Target, a DUF6129 domain-containing protein from Gammaproteobacteria: MLNEARIDEIVSLVSQRGLDESCVAMLRQTYDDTHFTYCMDDDMNASRPFKSCEGFNVYLVSSADHCSTLTPDPELASGLVLAEVIEE

Starting nanobody: QVQLVETGGGLVQPGGSLRLSCAASGFTSHILYIGWARQVPGKGLEWVSYINSGGNTYYQDSVKGRFTISRDNAKSTVYLQMNSLKPEDTAVYYCATGLRLDDGRVLFLSWGQGTQVTVSS

The two are predicted to dock like this:
């Protein structure tokens, strides 16, 4: 189960290490009760992120049965999308 | 802004067929996945079928062999051909865009107003 403190911890780790596949692999090992999806922010179709960070956005995912949707509420979230924002 | 407009719903007898269409417009970025979800009375929203930009198709087990999804990228339109319809297929069908999560689930990002499909004698 996610909460704001865990999300803040994850954001800090991603900010320090830089978002890439290696970073996400480490997150999956560290937080094995949480699903992590890595993508480019362009794939999110201009959805509103839960948190906007330098170089990446964070989205919360609520899953029920075989259907997943974005949620603004950490208590409803079972996973994260970490979406890379291309910097110039 | 993504705009999704569903058409083709209606009332049909068991064993019948319907073809749903979804016109998609207003995209500012690449759409990797588009497809269909349905709201069955008394149940939550469940995915039905989706197709990715490469033409790969995915189906819920209960509809495999009966439903066919296709995409016309030039028209930004997705179709769901529904054959051998059963009363259990009665639902509001939503066209949706999304992406595949690392656990294989589809995350729905945007969806339309829905179209009612009723399968009844």

The site comprises target strand residues His35 to Cys39, Val61, Ser63, Cys67 to Leu70 and Val81, helical Arg28 and Asp42 to Met44, and loop residues Asn45, Ser47 and His66. The binder meets it mainly through CDR3, with further contacts from CDR1 and the framework. Numbering is sequential along each chain, not by an antibody scheme. All structures and binding effects are computed, not measured. Each mutant is built on and compared with the best design so far, the incumbent.

Asp102Met with Asp103Leu, both in CDR3, is predicted to be strongly damaging. No reliable pose emerges. In the incumbent, Asp102 forms a salt bridge with target Arg28 and hydrogen-bonds to target Phe36 and Thr37, while Asp103 rests against target His35. Methionine cannot pair with arginine's charge, a plausible cause.

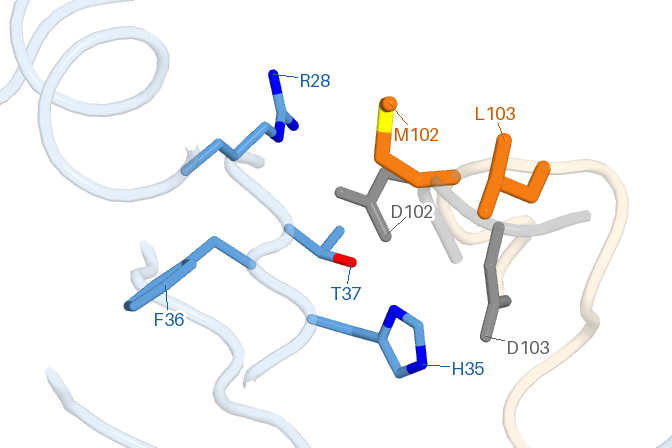
Asp102Met and Asp103Leu near target Arg28, His35, Phe36 and Thr37, with old side chains gray, new ones orange and target residues blue. Each close-up shows one of several predicted models, with close polar atoms joined by dashes; the discussion ignores those that don't recur across predictions.

For Leu32Ile in CDR1 with Leu109Glu in CDR3, the predicted effect is strongly negative. The model cannot place this mutant with confidence. Leu32 lies against target Asp43, and Leu109 against target Met44, Asn45 and Leu70, largely nonpolar surroundings that probably suit a carboxylate poorly.

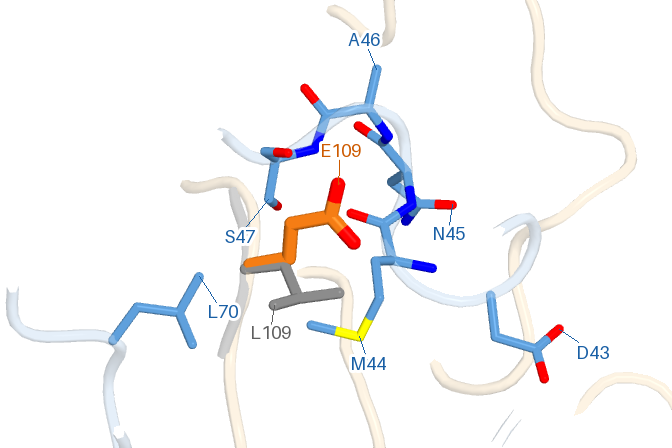
Leu109Glu, overlaid on the earlier pose, near target Met44, Asn45 and Leu70.

Tyr58Gly in CDR2 with Phe108Leu in CDR3 is predicted to be advantageous, and this mutant becomes the incumbent. Position 58 has no stable target contact either way. Leu108 keeps the backbone hydrogen bond to target Ser68 but lacks the ring's packing against target Cys67. Binder Ser110 replaces Thr97 as a hydrogen-bond partner of target Asn45, and binder Leu109 leaves target Leu70. These shifts do not clearly explain the gain.

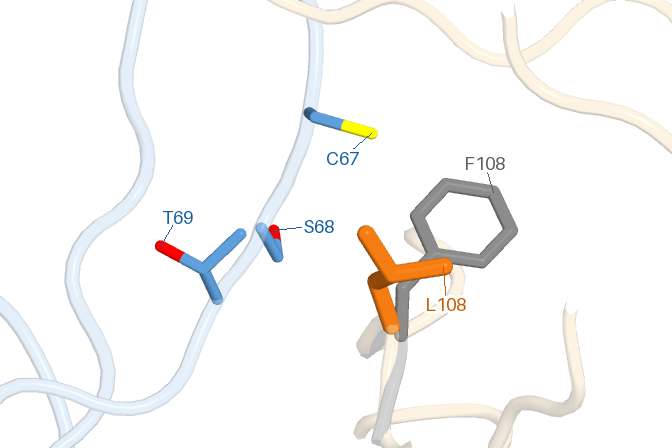
Phe108Leu beside target Cys67, Ser68 and Thr69.

Asp103Pro with Leu108Pro is expected to reduce affinity sharply. The binding mode becomes uncertain. Proline lacks an amide hydrogen and restricts the backbone, so it may break the pairing of Leu108 with target Ser68 or distort the loop where Asp103 meets target His35.

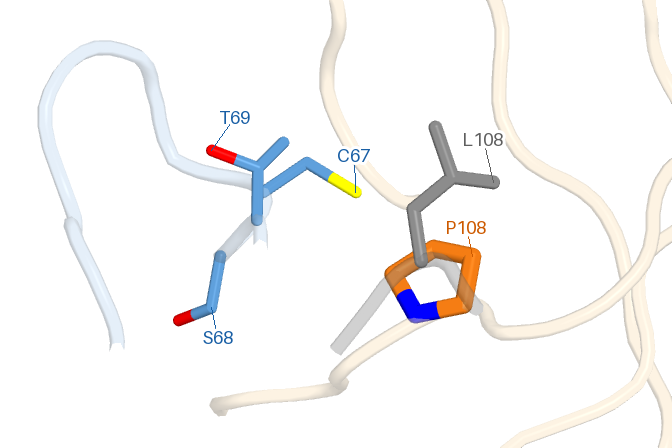
Leu108Pro beside target Cys67, Ser68 and Thr69.

The CDR3 combination Leu99Phe, Asp102Asn and Leu107Phe is predicted to be very harmful. No dependable complex is obtained. Leu99 contacts target Cys39, and Leu107 fits against target Val61, Ser68, Thr69 and Leu70, where a ring may be too bulky. Asparagine also removes the charge facing target Arg28.

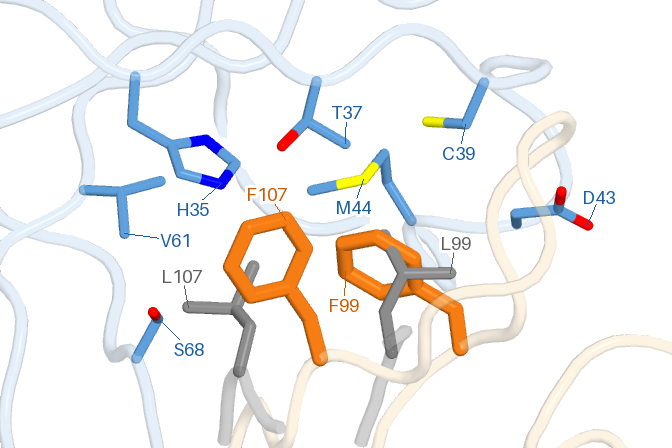
Leu107Phe and Leu99Phe among target Cys39, Met44, Val61 and Ser68.

His30Ser in CDR1 with Val106Leu in CDR3 is expected to enhance affinity, and both substitutions are carried forward. His30 only grazes target Asp42 and Asp43, and Ser30 has no lasting contact. Position 106 brushes target Ser68 with either side chain. The contacts leave the improvement unexplained.

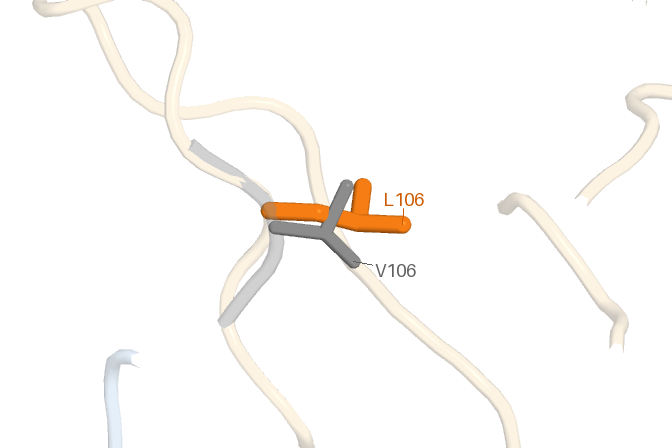
Val106Leu, with no target residue close enough to be drawn.

Asp102Glu with Leu107Pro has a strongly negative predicted effect. The pose is unresolved. Glutamate retains the charge, but its extra methylene may misalign the contacts with target Arg28 and Phe36. Proline could equally be responsible, since it cannot reach across target Val61 and Leu70 as leucine does.

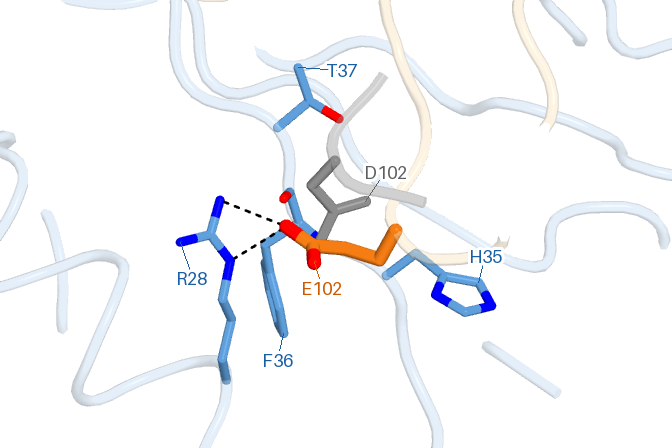
Asp102Glu near target Arg28, His35, Phe36 and Thr37.

Leu101Ile with Asp102Asn, both in CDR3, is predicted to be damaging. Ile101 packs against target Thr37, as leucine does. Asn102 keeps the backbone hydrogen bond to that residue but loses the salt bridge to target Arg28 and the contacts with target His35 and Phe36. Because asparagine is nearly the same shape as aspartate, the missing charge is the likelier cause.

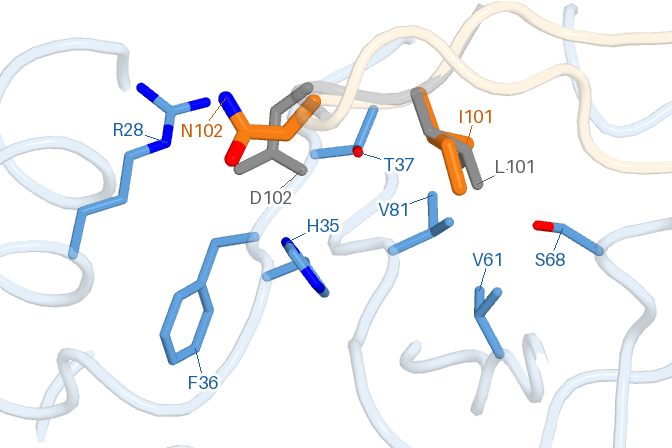
Asp102Asn and Leu101Ile near target Arg28, Phe36, Thr37 and Val61.

Together, Arg105Glu, Leu107Glu and Leu109Trp in CDR3 are predicted to be highly harmful. No trustworthy pose is found. In the incumbent, Arg105 lies against target Ser63 and hydrogen-bonds to target Asp65, His66 and Ser68. The mutant reverses that charge, brings a carboxylate to the nonpolar target Val61 and Leu70, and adds bulk beside target Met44; any of these could matter.

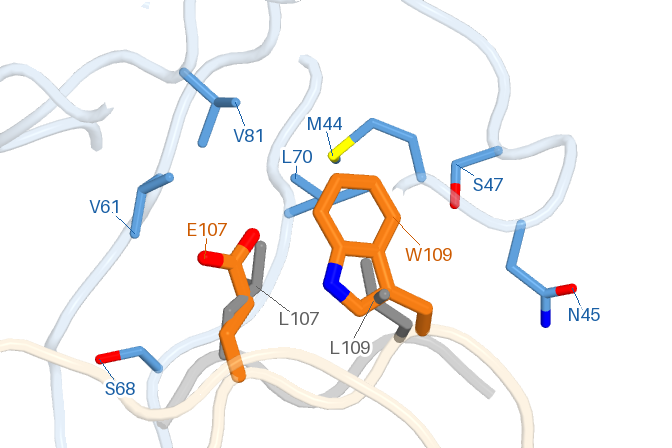
Leu107Glu and Leu109Trp, overlaid on the earlier pose, near target Met44, Val61, Ser68 and Leu70.

Ile31Trp in CDR1 with Leu107Thr is expected to reduce affinity greatly. Trp31 loses isoleucine's contact with target Asp43. Thr107 hydrogen-bonds to target Ser68 and still meets target Thr69, but no longer reaches target Val61 or Leu70. Binder Leu99 gains packing with target Met44 and Val81, and binder Leu101 with target Val61, apparently without compensating.

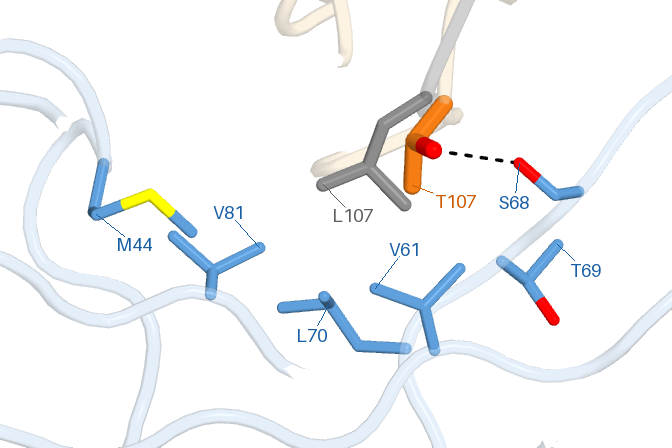
Leu107Thr among target Val61, Ser68, Thr69 and Leu70.

For Leu99Tyr, Arg105Leu and Ser110His in CDR3, the predicted effect is positive, and all three join the incumbent. Tyr99 packs against target Cys39 and Asp43, which leucine only skims. His110 lies against target Asn45 and hydrogen-bonds to its backbone. Leu105 gives up arginine's hydrogen bonds and makes only faint contact with target Ser63 and Ser68. Elsewhere, binder Leu32 gains contact with target Asn45, and binder Asp102 bonds to the backbone of target Tyr38. Fuller packing may outweigh the lost bonds, although no substitution is isolated.

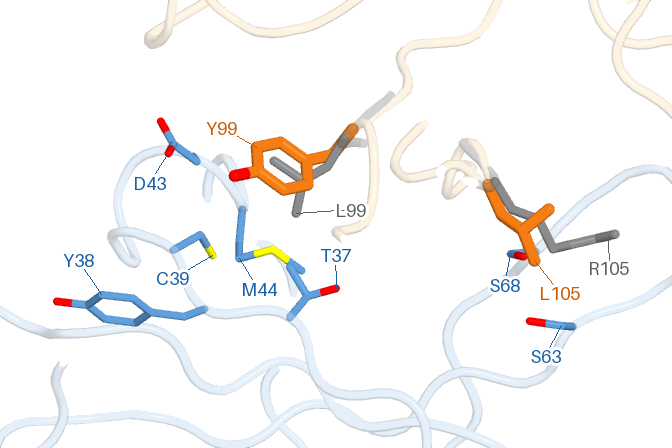
Arg105Leu and Leu99Tyr near target Cys39, Asp43, Ser63 and Ser68.

Asp102Ser, Leu105Ile and Leu106Arg together are predicted to be severely damaging. The model settles on no convincing pose. Leu105 and Leu106 have only marginal target contacts to lose, so suspicion falls on serine, which is short and uncharged and cannot form the salt bridge to target Arg28.

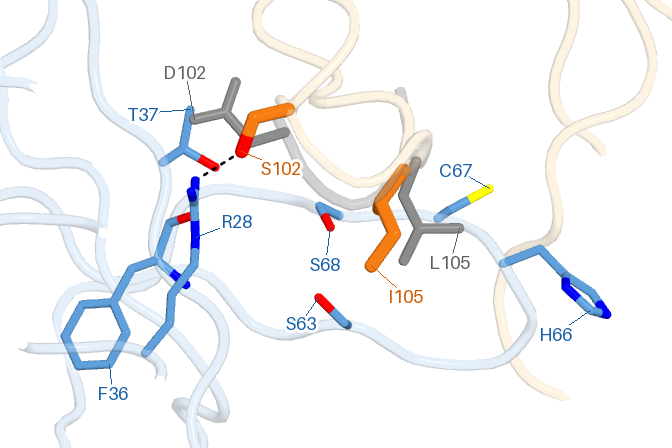
Asp102Ser and Leu105Ile near target Arg28, Thr37, Ser63 and Ser68.

A large reduction in affinity is expected from Ser29Ala in CDR1 with Leu109Phe. The mutant's placement is unreliable. Alanine lacks the hydroxyl with which Ser29 can hydrogen-bond to target Asp43, and a rigid ring may fit less well than Leu109 against target Met44.

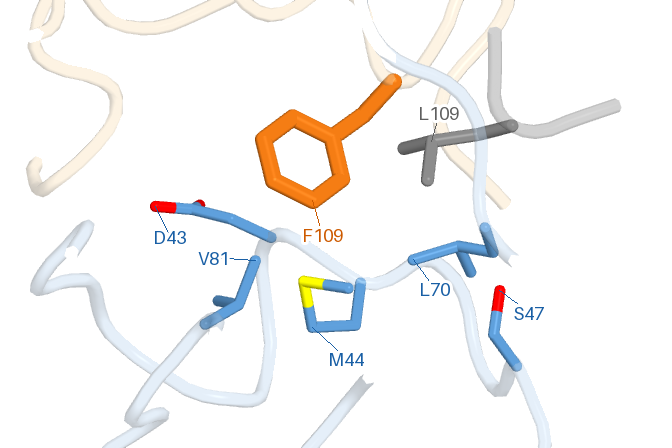
Leu109Phe near target Asp43, Met44 and Leu70.

Leu32Glu with Tyr99Arg is predicted to be very harmful. Arg99 stays against target Cys39 and forms a salt bridge with target Asp43. However, Glu32 loses leucine's contact with target Asn45, and binder Ile31 leaves target Asp43. A carboxylate near this acidic helix may displace CDR1, at a cost the new ion pair does not repay.

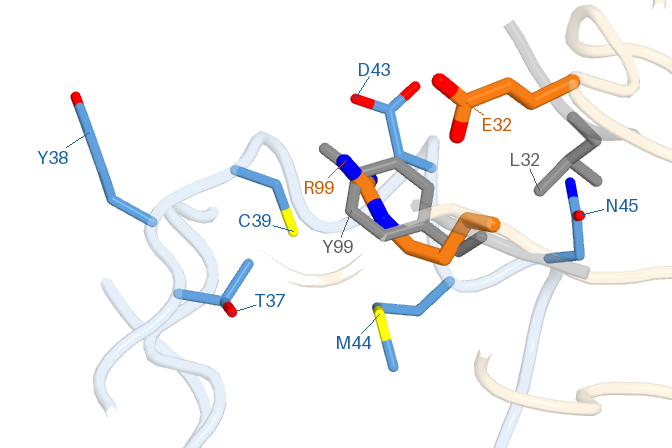
Tyr99Arg and Leu32Glu near target Cys39, Asp43 and Asn45.

With Asp102Val and Leu107Thr, the predicted effect is strongly negative. No credible pose results. Valine offers no charge to target Arg28, and threonine is probably again too short to reach target Val61 and Leu70.

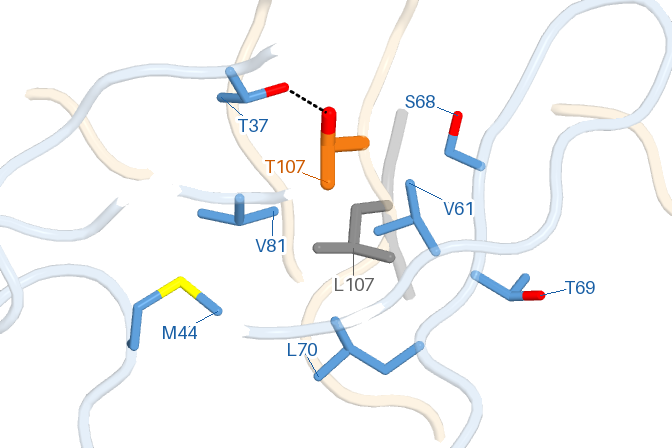
Leu107Thr among target Val61, Ser68, Thr69 and Leu70.

Gly26Tyr in CDR1 with Tyr99Leu and Asp102Leu is expected to reduce affinity substantially. Gly26 grazes target Asn45, whereas tyrosine finds no stable partner. Leu99 has only slight contact where Tyr99 packs against target Cys39 and Asp43. Leu102 lies against target Arg28 and keeps the backbone bond to target Thr37, but loses the salt bridge and the bond to target Tyr38. Binder Asp103 also leaves target His35. Nonpolar contact seems a poor replacement for the ion pair.

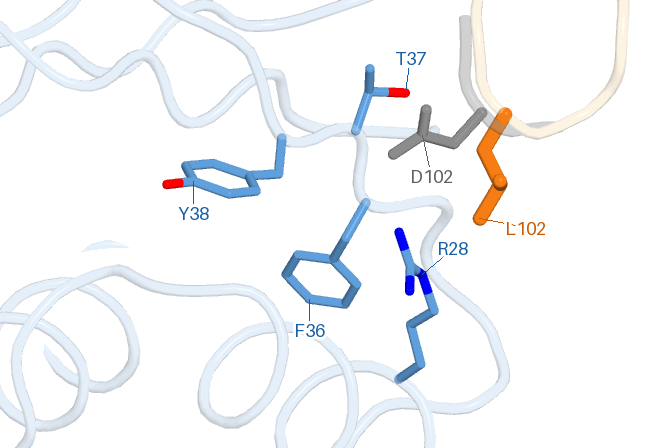
Asp102Leu near target Arg28, Phe36, Thr37 and Tyr38.

Thr28Ser with Leu32Ile, both in CDR1, is predicted to be strongly damaging. Thr28 hydrogen-bonds to target Asn45 and the backbone of target Asp42, whereas Ser28 holds no stable contact despite keeping a hydroxyl. Ile32 only brushes target Asn45, and binder Asp102 loses its bond to target Tyr38. Side-chain branching may determine how this loop sits.

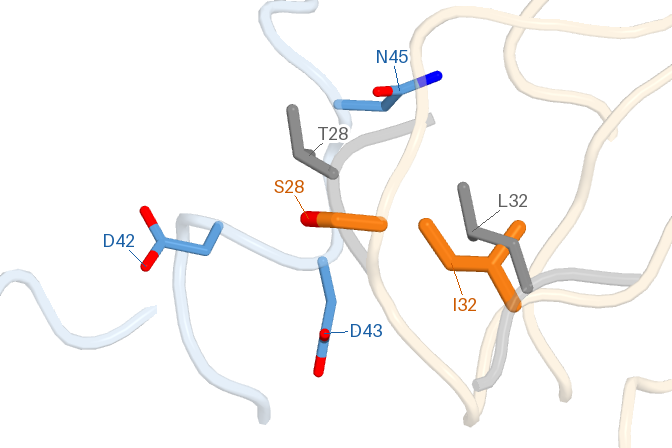
Thr28Ser and Leu32Ile near target Asp42, Asp43 and Asn45.

The best design carries His30Ser, Tyr58Gly, Leu99Tyr, Arg105Leu, Val106Leu, Phe108Leu and Ser110His. It has a confidently modelled interface and is predicted to bind far better than the starting nanobody.

Final sequence: QVQLVETGGGLVQPGGSLRLSCAASGFTSSILYIGWARQVPGKGLEWVSYINSGGNTGYQDSVKGRFTISRDNAKSTVYLQMNSLKPEDTAVYYCATGYRLDDGLLLLLHWGQGTQVTVSS

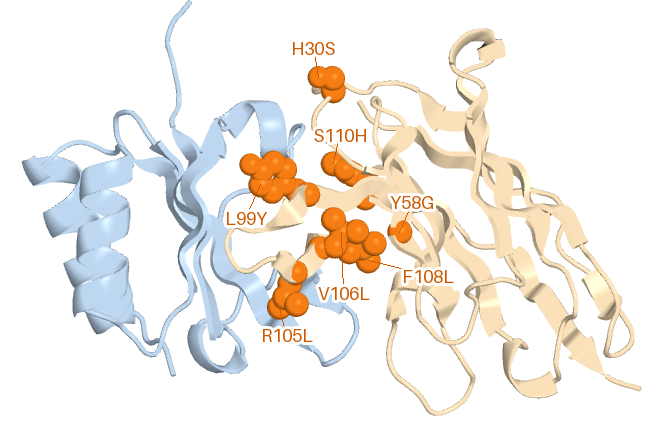
The final complex, with the target pale blue, the binder pale orange and side chains that differ from the start as orange spheres.

Every mutant combines substitutions, so preferences at single positions are inferences. In CDR3, the predictions favor aspartate at 102 facing target Arg28, leucine at 107 against target Val61 and Leu70, and leucine at 109 against target Met44. They also favor a backbone at 108 that pairs with target Ser68, tyrosine at 99 against target Cys39 and Asp43, and histidine at 110 against target Asn45. In CDR1, they favor retaining hydrogen-bonding Thr28 and Ser29 and aliphatic Ile31 and Leu32 along target Asp42 to Asn45. Binder framework residues 45 to 47, never varied, cover target His66 and Cys67. Binder positions 30, 58, 105 and 106 end with little or no contact and accept change. The predictions argue against replacing Asp102, introducing proline into CDR3, placing carboxylates at 32, 107 or 109, and altering the size or branching of the leucines at those three positions.